Designing a minibinder against the strand edges of a DUF4097 domain

An exposed β-strand edge is an awkward thing to bind. Its backbone amides and carbonyls offer hydrogen bonds, but water already satisfies them, so a partner must pair in register and find side chains that suit the surrounding surface. The site here, on a DUF4097 domain-containing protein from Oceanobacillus iheyensis, comprised the N-terminal strands and adjoining loops, a mixture of hydrophobic, acidic and basic residues.

Target: MTFDDVVGNITGKTKAGQITFANDHIDQSIQLETGHGKIVLETEQNPANAEFDVQTGSGKIDILGQYTGNTVIGNGENLIKLKTGAGSITIY

Starting design, an 87-residue minibinder: GPAAPARYARIRRVVFDPADPEVFLAVPAPPDASLRVSAEGGRPVVELVPAPAPAFSEEILRVGDRPFRVRWWREGNRIVIEIRRLN

The two are predicted to dock like this:
Amino acid sequence: MTFDDVVGNITGKTKAGQITFANDHIDQSIQLETGHGKIVLETEQNPANAEFDVQTGSGKIDILGQYTGNTVIGNGENLIKLKTGAGSITIY
Amino acid sequence: GPAAPARYARIRRVVFDPADPEVFLAVPAPPDASLRVSAEGGRPVVELVPAPAPAFSEEILRVGDRPFRVRWWREGNRIVIEIRRLN
């Protein structure tokens, strides 16, 4: 499932496959879950105010090349909640 | 620029994996938005378009020889989309 330049608060759930979300900047709440597969968020500008709540059953977590787990940036007003049963989660 | 037109122009399309048996999605949509459902490059695709929207829509989309049930409706300021692979 691939989102390209989708803005506003989104919720998405899949049973299998990669989830890709790409935008110039992420200034919104996002909740994405897959049973199996990667979740990839691509952004040109780092989020200014985000709480990252990320979980994988078996995989690597890489948030902006700096964090490997849950973190808060700025005031954390936008919740970015990502979950996969098996696979990596990458925000870059 | 005006937030609604710029935001609407940037919320263009979502492409689905045809191997995924079930997808559930809720996206923000302006009050005058409808959903275009199509098959492109062997994949289900949905797009927000400025058109009169029904209260509920259900159709069978064929992607090659694979049927998909696509249902969508509005919940508040969001369009909810369910795609299920049929066998």

All structures and binding effects described here were inferred by computation, and none was measured.

In the starting model, the binder's first strand paired with the target at T2, while its second strand paired along the stretch from target T11 to K15. Each variant was made from the working design, the best so far, and judged against it.

1. Binding after I79->V was predicted to be about the same. The position lay in the binder's seventh strand, and neither isoleucine nor valine made steady contact with the target. Removing a methyl group there apparently mattered little, and the starting sequence remained the working design.

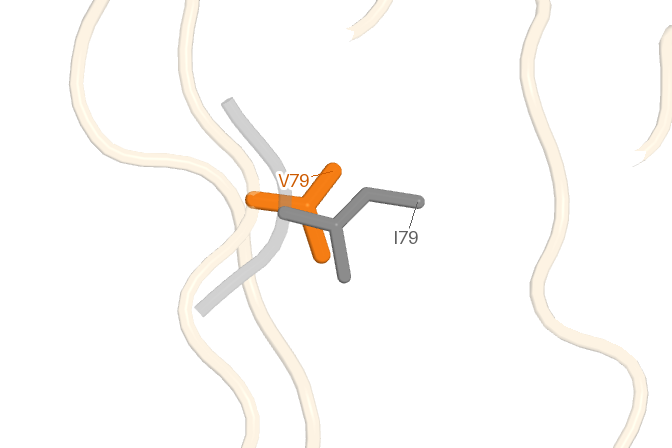
The binder change I79->V, with no target residue near enough to draw; in the close-ups, old side chains are gray, new ones orange and target residues blue. In every panel, a dashed line is a polar contact in that particular model; the text follows the consensus of the predictions, so the two can differ.

2. The computed effect of R7->P and V15->D together was a reduction in binding. Binder R7, in a loop, had rested against target V7, and binder V15, in the first strand, had shared a backbone hydrogen bond with target T2. The variant could not be placed reliably on the target. Aspartate is a poor strand former and may have unsettled the pairing, although the proline could also have been responsible. Both changes were dropped.

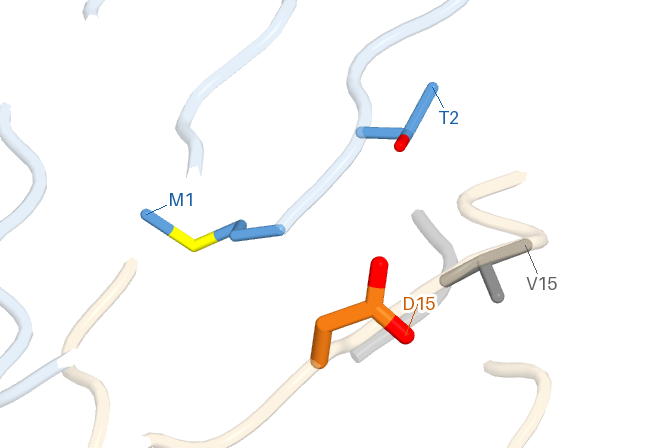
V15->D beside target M1 and T2, with the variant superimposed on the earlier design's pose.

3. The variant carrying R13->K and D20->M behaved in the model as a compromised binder. Binder R13 had only grazed target T2 and D4, whereas loop residue D20 had lain against target T14 and A16 and hydrogen-bonded to the backbone of K15 and A16. No dependable complex emerged. Methionine cannot reproduce a carboxylate's hydrogen bonds, making it the likelier cause, but the changes were not separated and neither was kept.

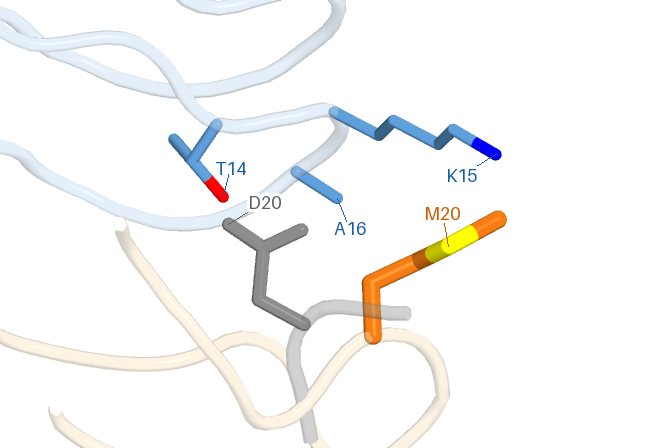
D20->M with target T14, K15 and A16.

4. R10->W with A26->Q was predicted to leave binding essentially unchanged. Tryptophan gave up the salt bridge to target D5 and the hydrogen bond to target N23 that binder R10 had made from its loop. Glutamine kept the second strand's backbone bond to target T11, which needs no particular side chain. Binder R12 replaced I11 against target V6, and binder R78 lost its bond to T11. The original R10 contacts thus seemed dispensable in this combination, and the working design stood.

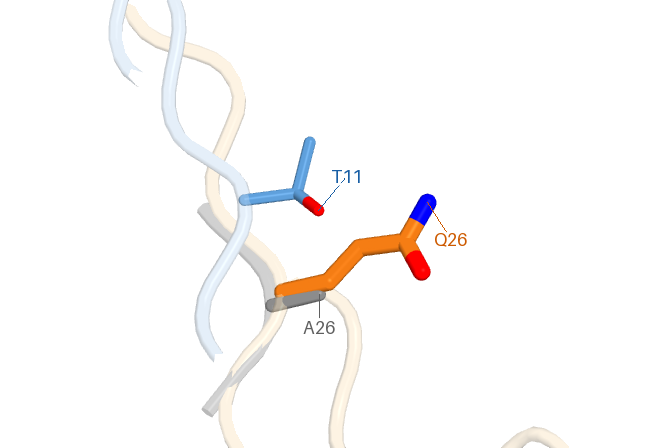
A26->Q next to target T11.

5. With A29->L, the modelled complex became more stable. Neither side chain at this loop position, just past the second strand, touched the target steadily. The gains came elsewhere: binder R10 and R13 formed backbone hydrogen bonds with target V7 and D4, respectively, and binder R12 made a salt bridge to D4, while binder P28 lost contact with target G8. Leucine may have acted through the binder's own conformation, extending the pairing along the first strand. This became the working design.

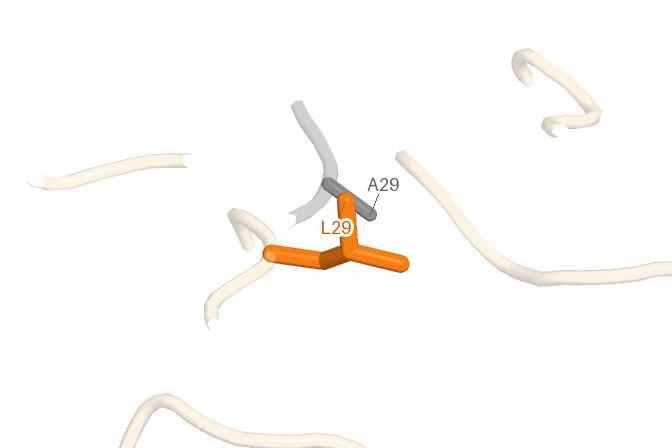
A29->L, with no target residue close enough to be drawn.

6. Predicted binding after L25->Q was far weaker. From the binder's second strand, L25 had packed against target F3, and with glutamine there was no trustworthy pose. A polar amide probably made a poor partner for the phenyl ring, being costly to bury without hydrogen bonds. Leucine stayed.

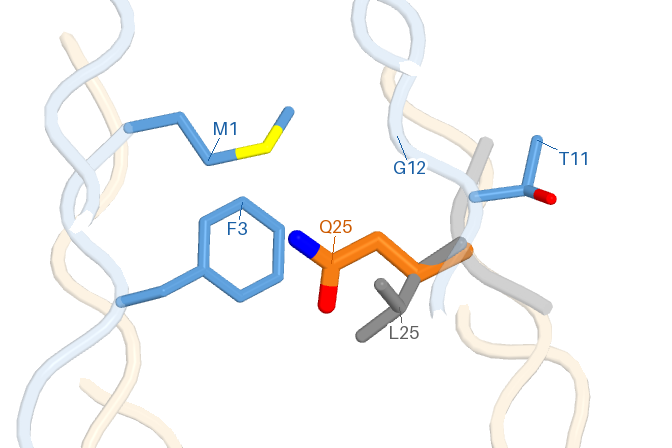
L25->Q among target M1, F3, T11 and G12.

7. The effect of E22->N was a large reduction in computed binding. At the start of the second strand, binder E22 had engaged target K15 through a backbone hydrogen bond, side-chain packing and a salt bridge. The shorter, neutral asparagine kept only the backbone bond, and added contact between binder D20 and target T14 did not compensate. Glutamate's reach, charge or both seemed important, and it was retained.

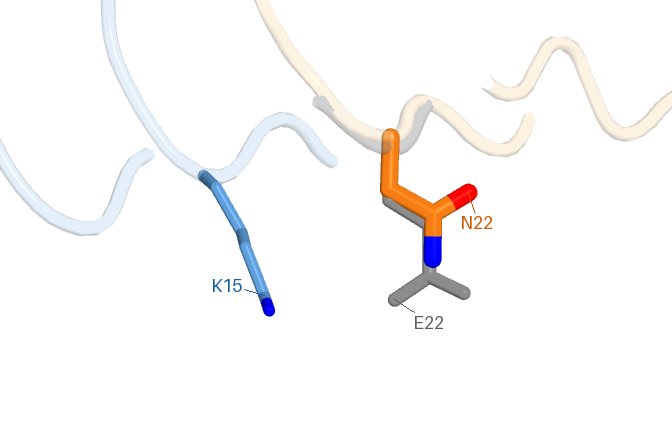
E22->N beside target K15.

8. Variant F16->K was modelled as a severely compromised binder. Binder F16, in the first strand, had packed against target M1, and the lysine variant found no convincing placement. Exchanging a broad aromatic face for a flexible, charged chain presumably deprived the methionine of hydrophobic cover. The change was discarded.

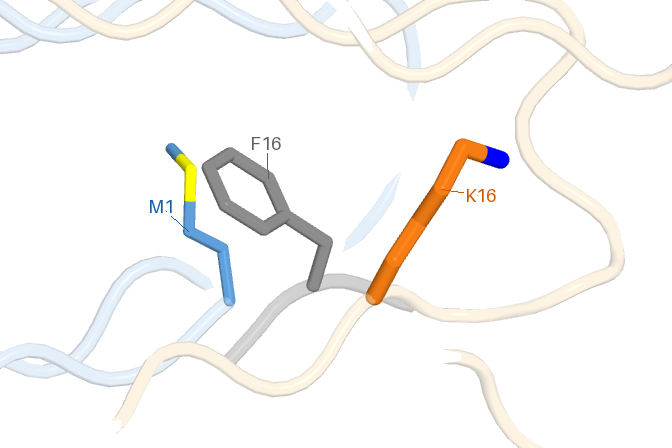
F16->K beside target M1.

9. S38->V was predicted to make a better binder. Neither residue at this third-strand position had steady contact with the target, and the only contact gained was a salt bridge from binder R12 to target D5. Valine favors β-structure more than serine and may have steadied the fold, though the contacts did not establish a cause. The working design now carried L29 and V38.

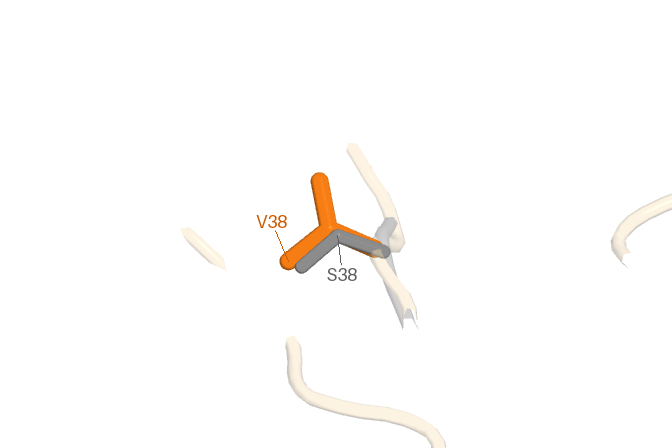
S38->V, with no target residue within drawing distance.

10. With D20->S, the complex was computed to be less stable. Serine kept a hydrogen bond to the backbone of target A16, but lost the bond to K15 and the packing against A16. The pose also shifted. Binder R10 traded its backbone pairing with target V7 for bonds to N23 and Q28, and binder A9 met target I10, while binder I11 left target V6 and binder R12 lost its bridge to D4. A hydroxyl appeared to anchor this loop less well than a carboxylate, so aspartate stayed.

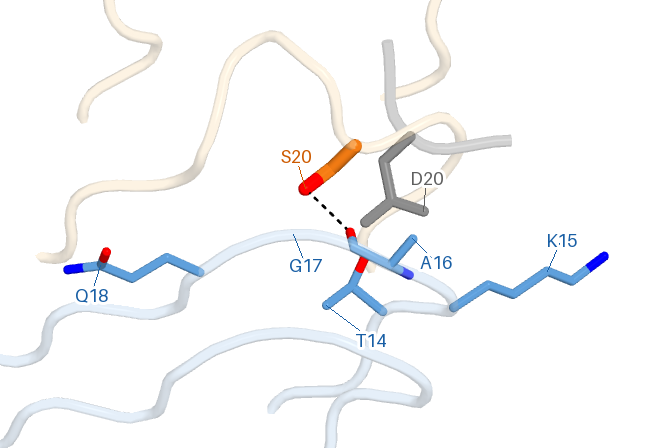
D20->S with target T14, K15, A16, G17 and Q18.

11. Binding after P28->D was expected to be weaker. At the end of the binder's second strand, proline had sat against target N9, which aspartate hardly reached. Binder R7 gained a salt bridge to target D27 and binder R10 packed against target V7, without making up the difference. Proline's ring probably supplied both contact surface and backbone restraint, and it was kept.

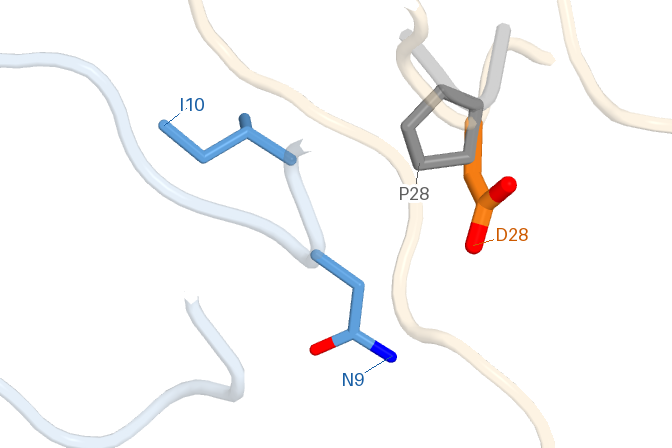
P28->D near target N9 and I10.

12. The predicted effect of D20->H was a severe reduction in binding. No reliable pose remained to compare with the aspartate's bonds to target K15 and A16. Histidine can form hydrogen bonds, but is bulkier and lacks the negative charge. Together with the serine and methionine variants, this suggested that the target loop preferred a compact carboxylate facing its backbone amides. D20 was retained.

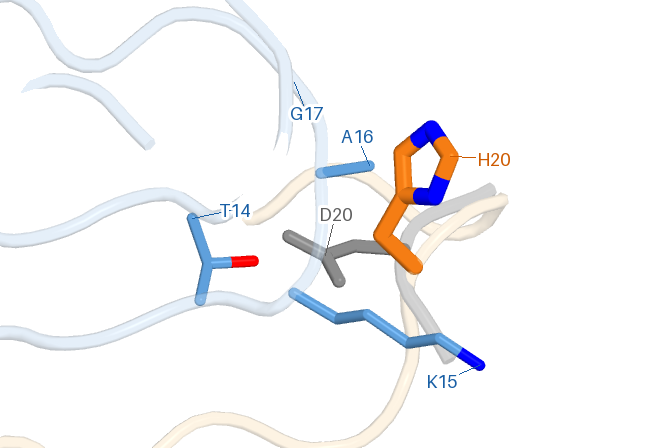
D20->H with target T14, K15, A16 and G17.

13. Variant L25->I behaved as a poorer binder in the prediction. Isoleucine still packed against target F3 and also reached M1. Binder R10 gained packing on target V7 and binder D20 a hydrogen bond to target T14, while binder V23 lost touch with T14. The contacts did not readily explain the decline. The penalty was smaller than with glutamine, suggesting that hydrophobicity mattered and that leucine's shape fitted better than a β-branched chain. Leucine again stayed.

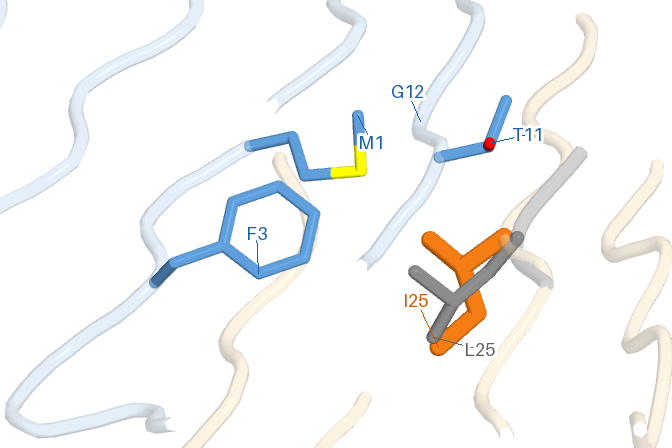
L25->I among target M1, F3, T11 and G12.

14. R13->E with V27->A was predicted to leave a far poorer binder. Binder R13 had paired through its backbone with target D4, and binder V27, in the second strand, had packed against target I10. The variant had no well-defined pose. Glutamate may have been repelled by the target's aspartates, and alanine would have covered less of I10. Either could have accounted for the loss, and neither was carried forward.

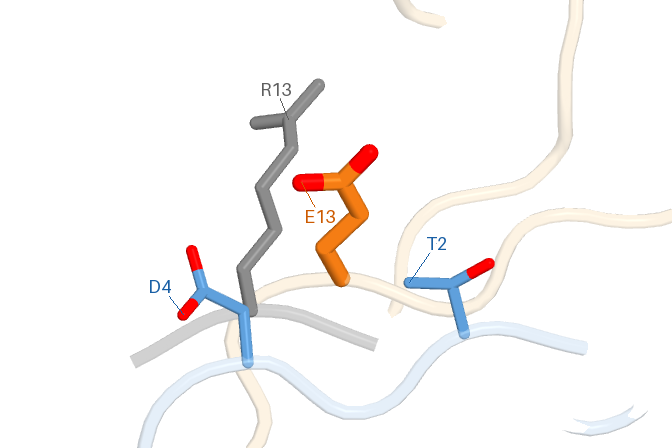
R13->E near target T2 and D4, with the variant overlaid on the earlier design's pose.

15. With V14->I and A51->Y, the modelled complex was more stable. In the binder's first strand, V14 had touched target F3, and the longer isoleucine reached both F3 and V6, although binder V23 lost contact with target T14. Loop position 51 made no steady target contact before or after. Fuller hydrophobic packing was a plausible explanation, but an indirect contribution from tyrosine could not be excluded. Both changes entered the working design.

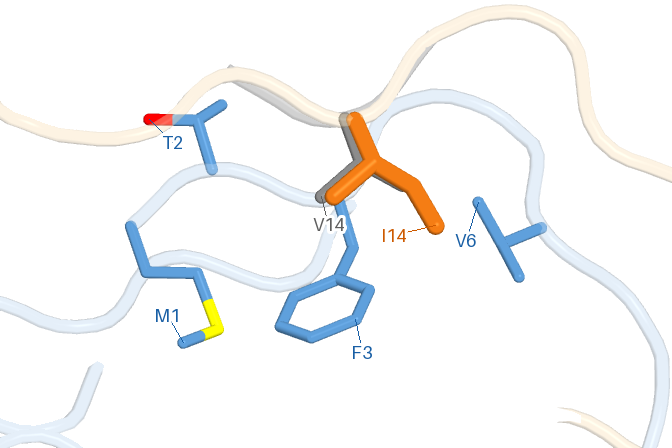
V14->I with target M1, T2, F3 and V6.

16. Computed binding after A9->M and A26->V was much weaker. Binder A9 had brushed target V7 and G8 from its loop, and methionine made no steady contact. Valine kept the backbone bond to target T11 and added packing against it, while binder R10 gained a salt bridge to target D5. These contacts did not explain the loss. Glutamine had been tolerated at position 26 in an earlier pair, so size alone seemed an unlikely cause, and neither change could be singled out. Both were dropped.

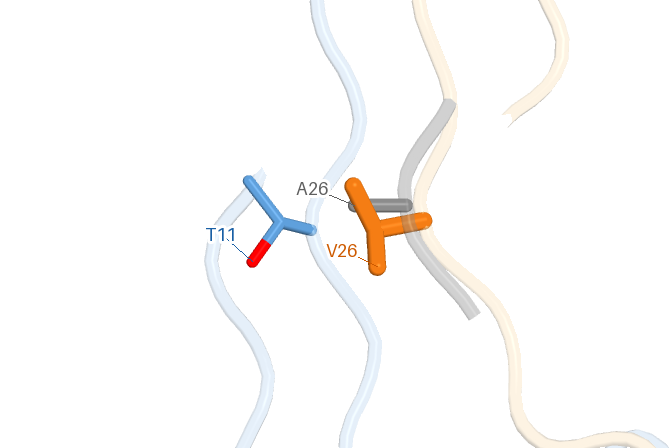
A26->V next to target T11.

The best design overall was variant 15, carrying V14->I, A29->L, S38->V and A51->Y. It was predicted to bind far better than the start, with a confidently modelled interface.

Final design: GPAAPARYARIRRIVFDPADPEVFLAVPLPPDASLRVVAEGGRPVVELVPYPAPAFSEEILRVGDRPFRVRWWREGNRIVIEIRRLN

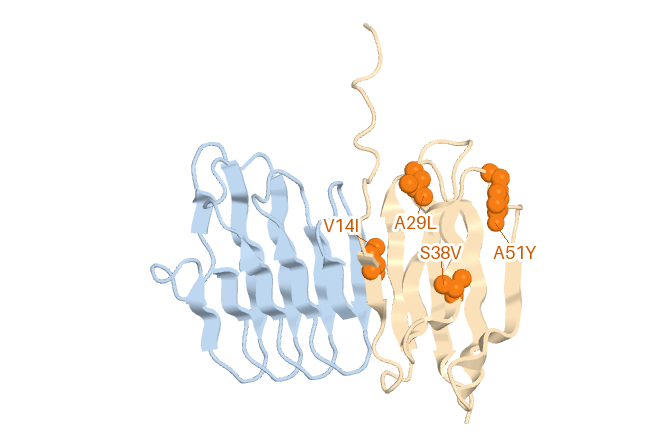
The final complex, with the target in pale blue, the binder in pale orange and the side chains that differ from the start as orange spheres.

The predictions favored a binder that paired along both target edges: binder R10, R12, R13 and V15 with target V7, D5, D4 and T2, and binder E22, F24 and A26 with target K15, K13 and T11. Between them, they favored hydrophobic side chains, particularly leucine at 25 against target F3 and phenylalanine at 16 against M1. Isoleucine at 14 against F3 and V6, and valine at 27 against I10, were supported only by paired changes. Around target K15 and A16, the preference was for aspartate at 20 and glutamate at 22, although the glutamate's salt bridge was absent from the final model. Proline at 28 suited target N9, and L29 and V38 appeared to help indirectly.

The models argued against polar or charged residues on the hydrophobic patch, β-branching at 25, replacing either acidic anchor and, less certainly, adding acids to the first strand. Extra contacts alone did not reliably signal better predicted binding.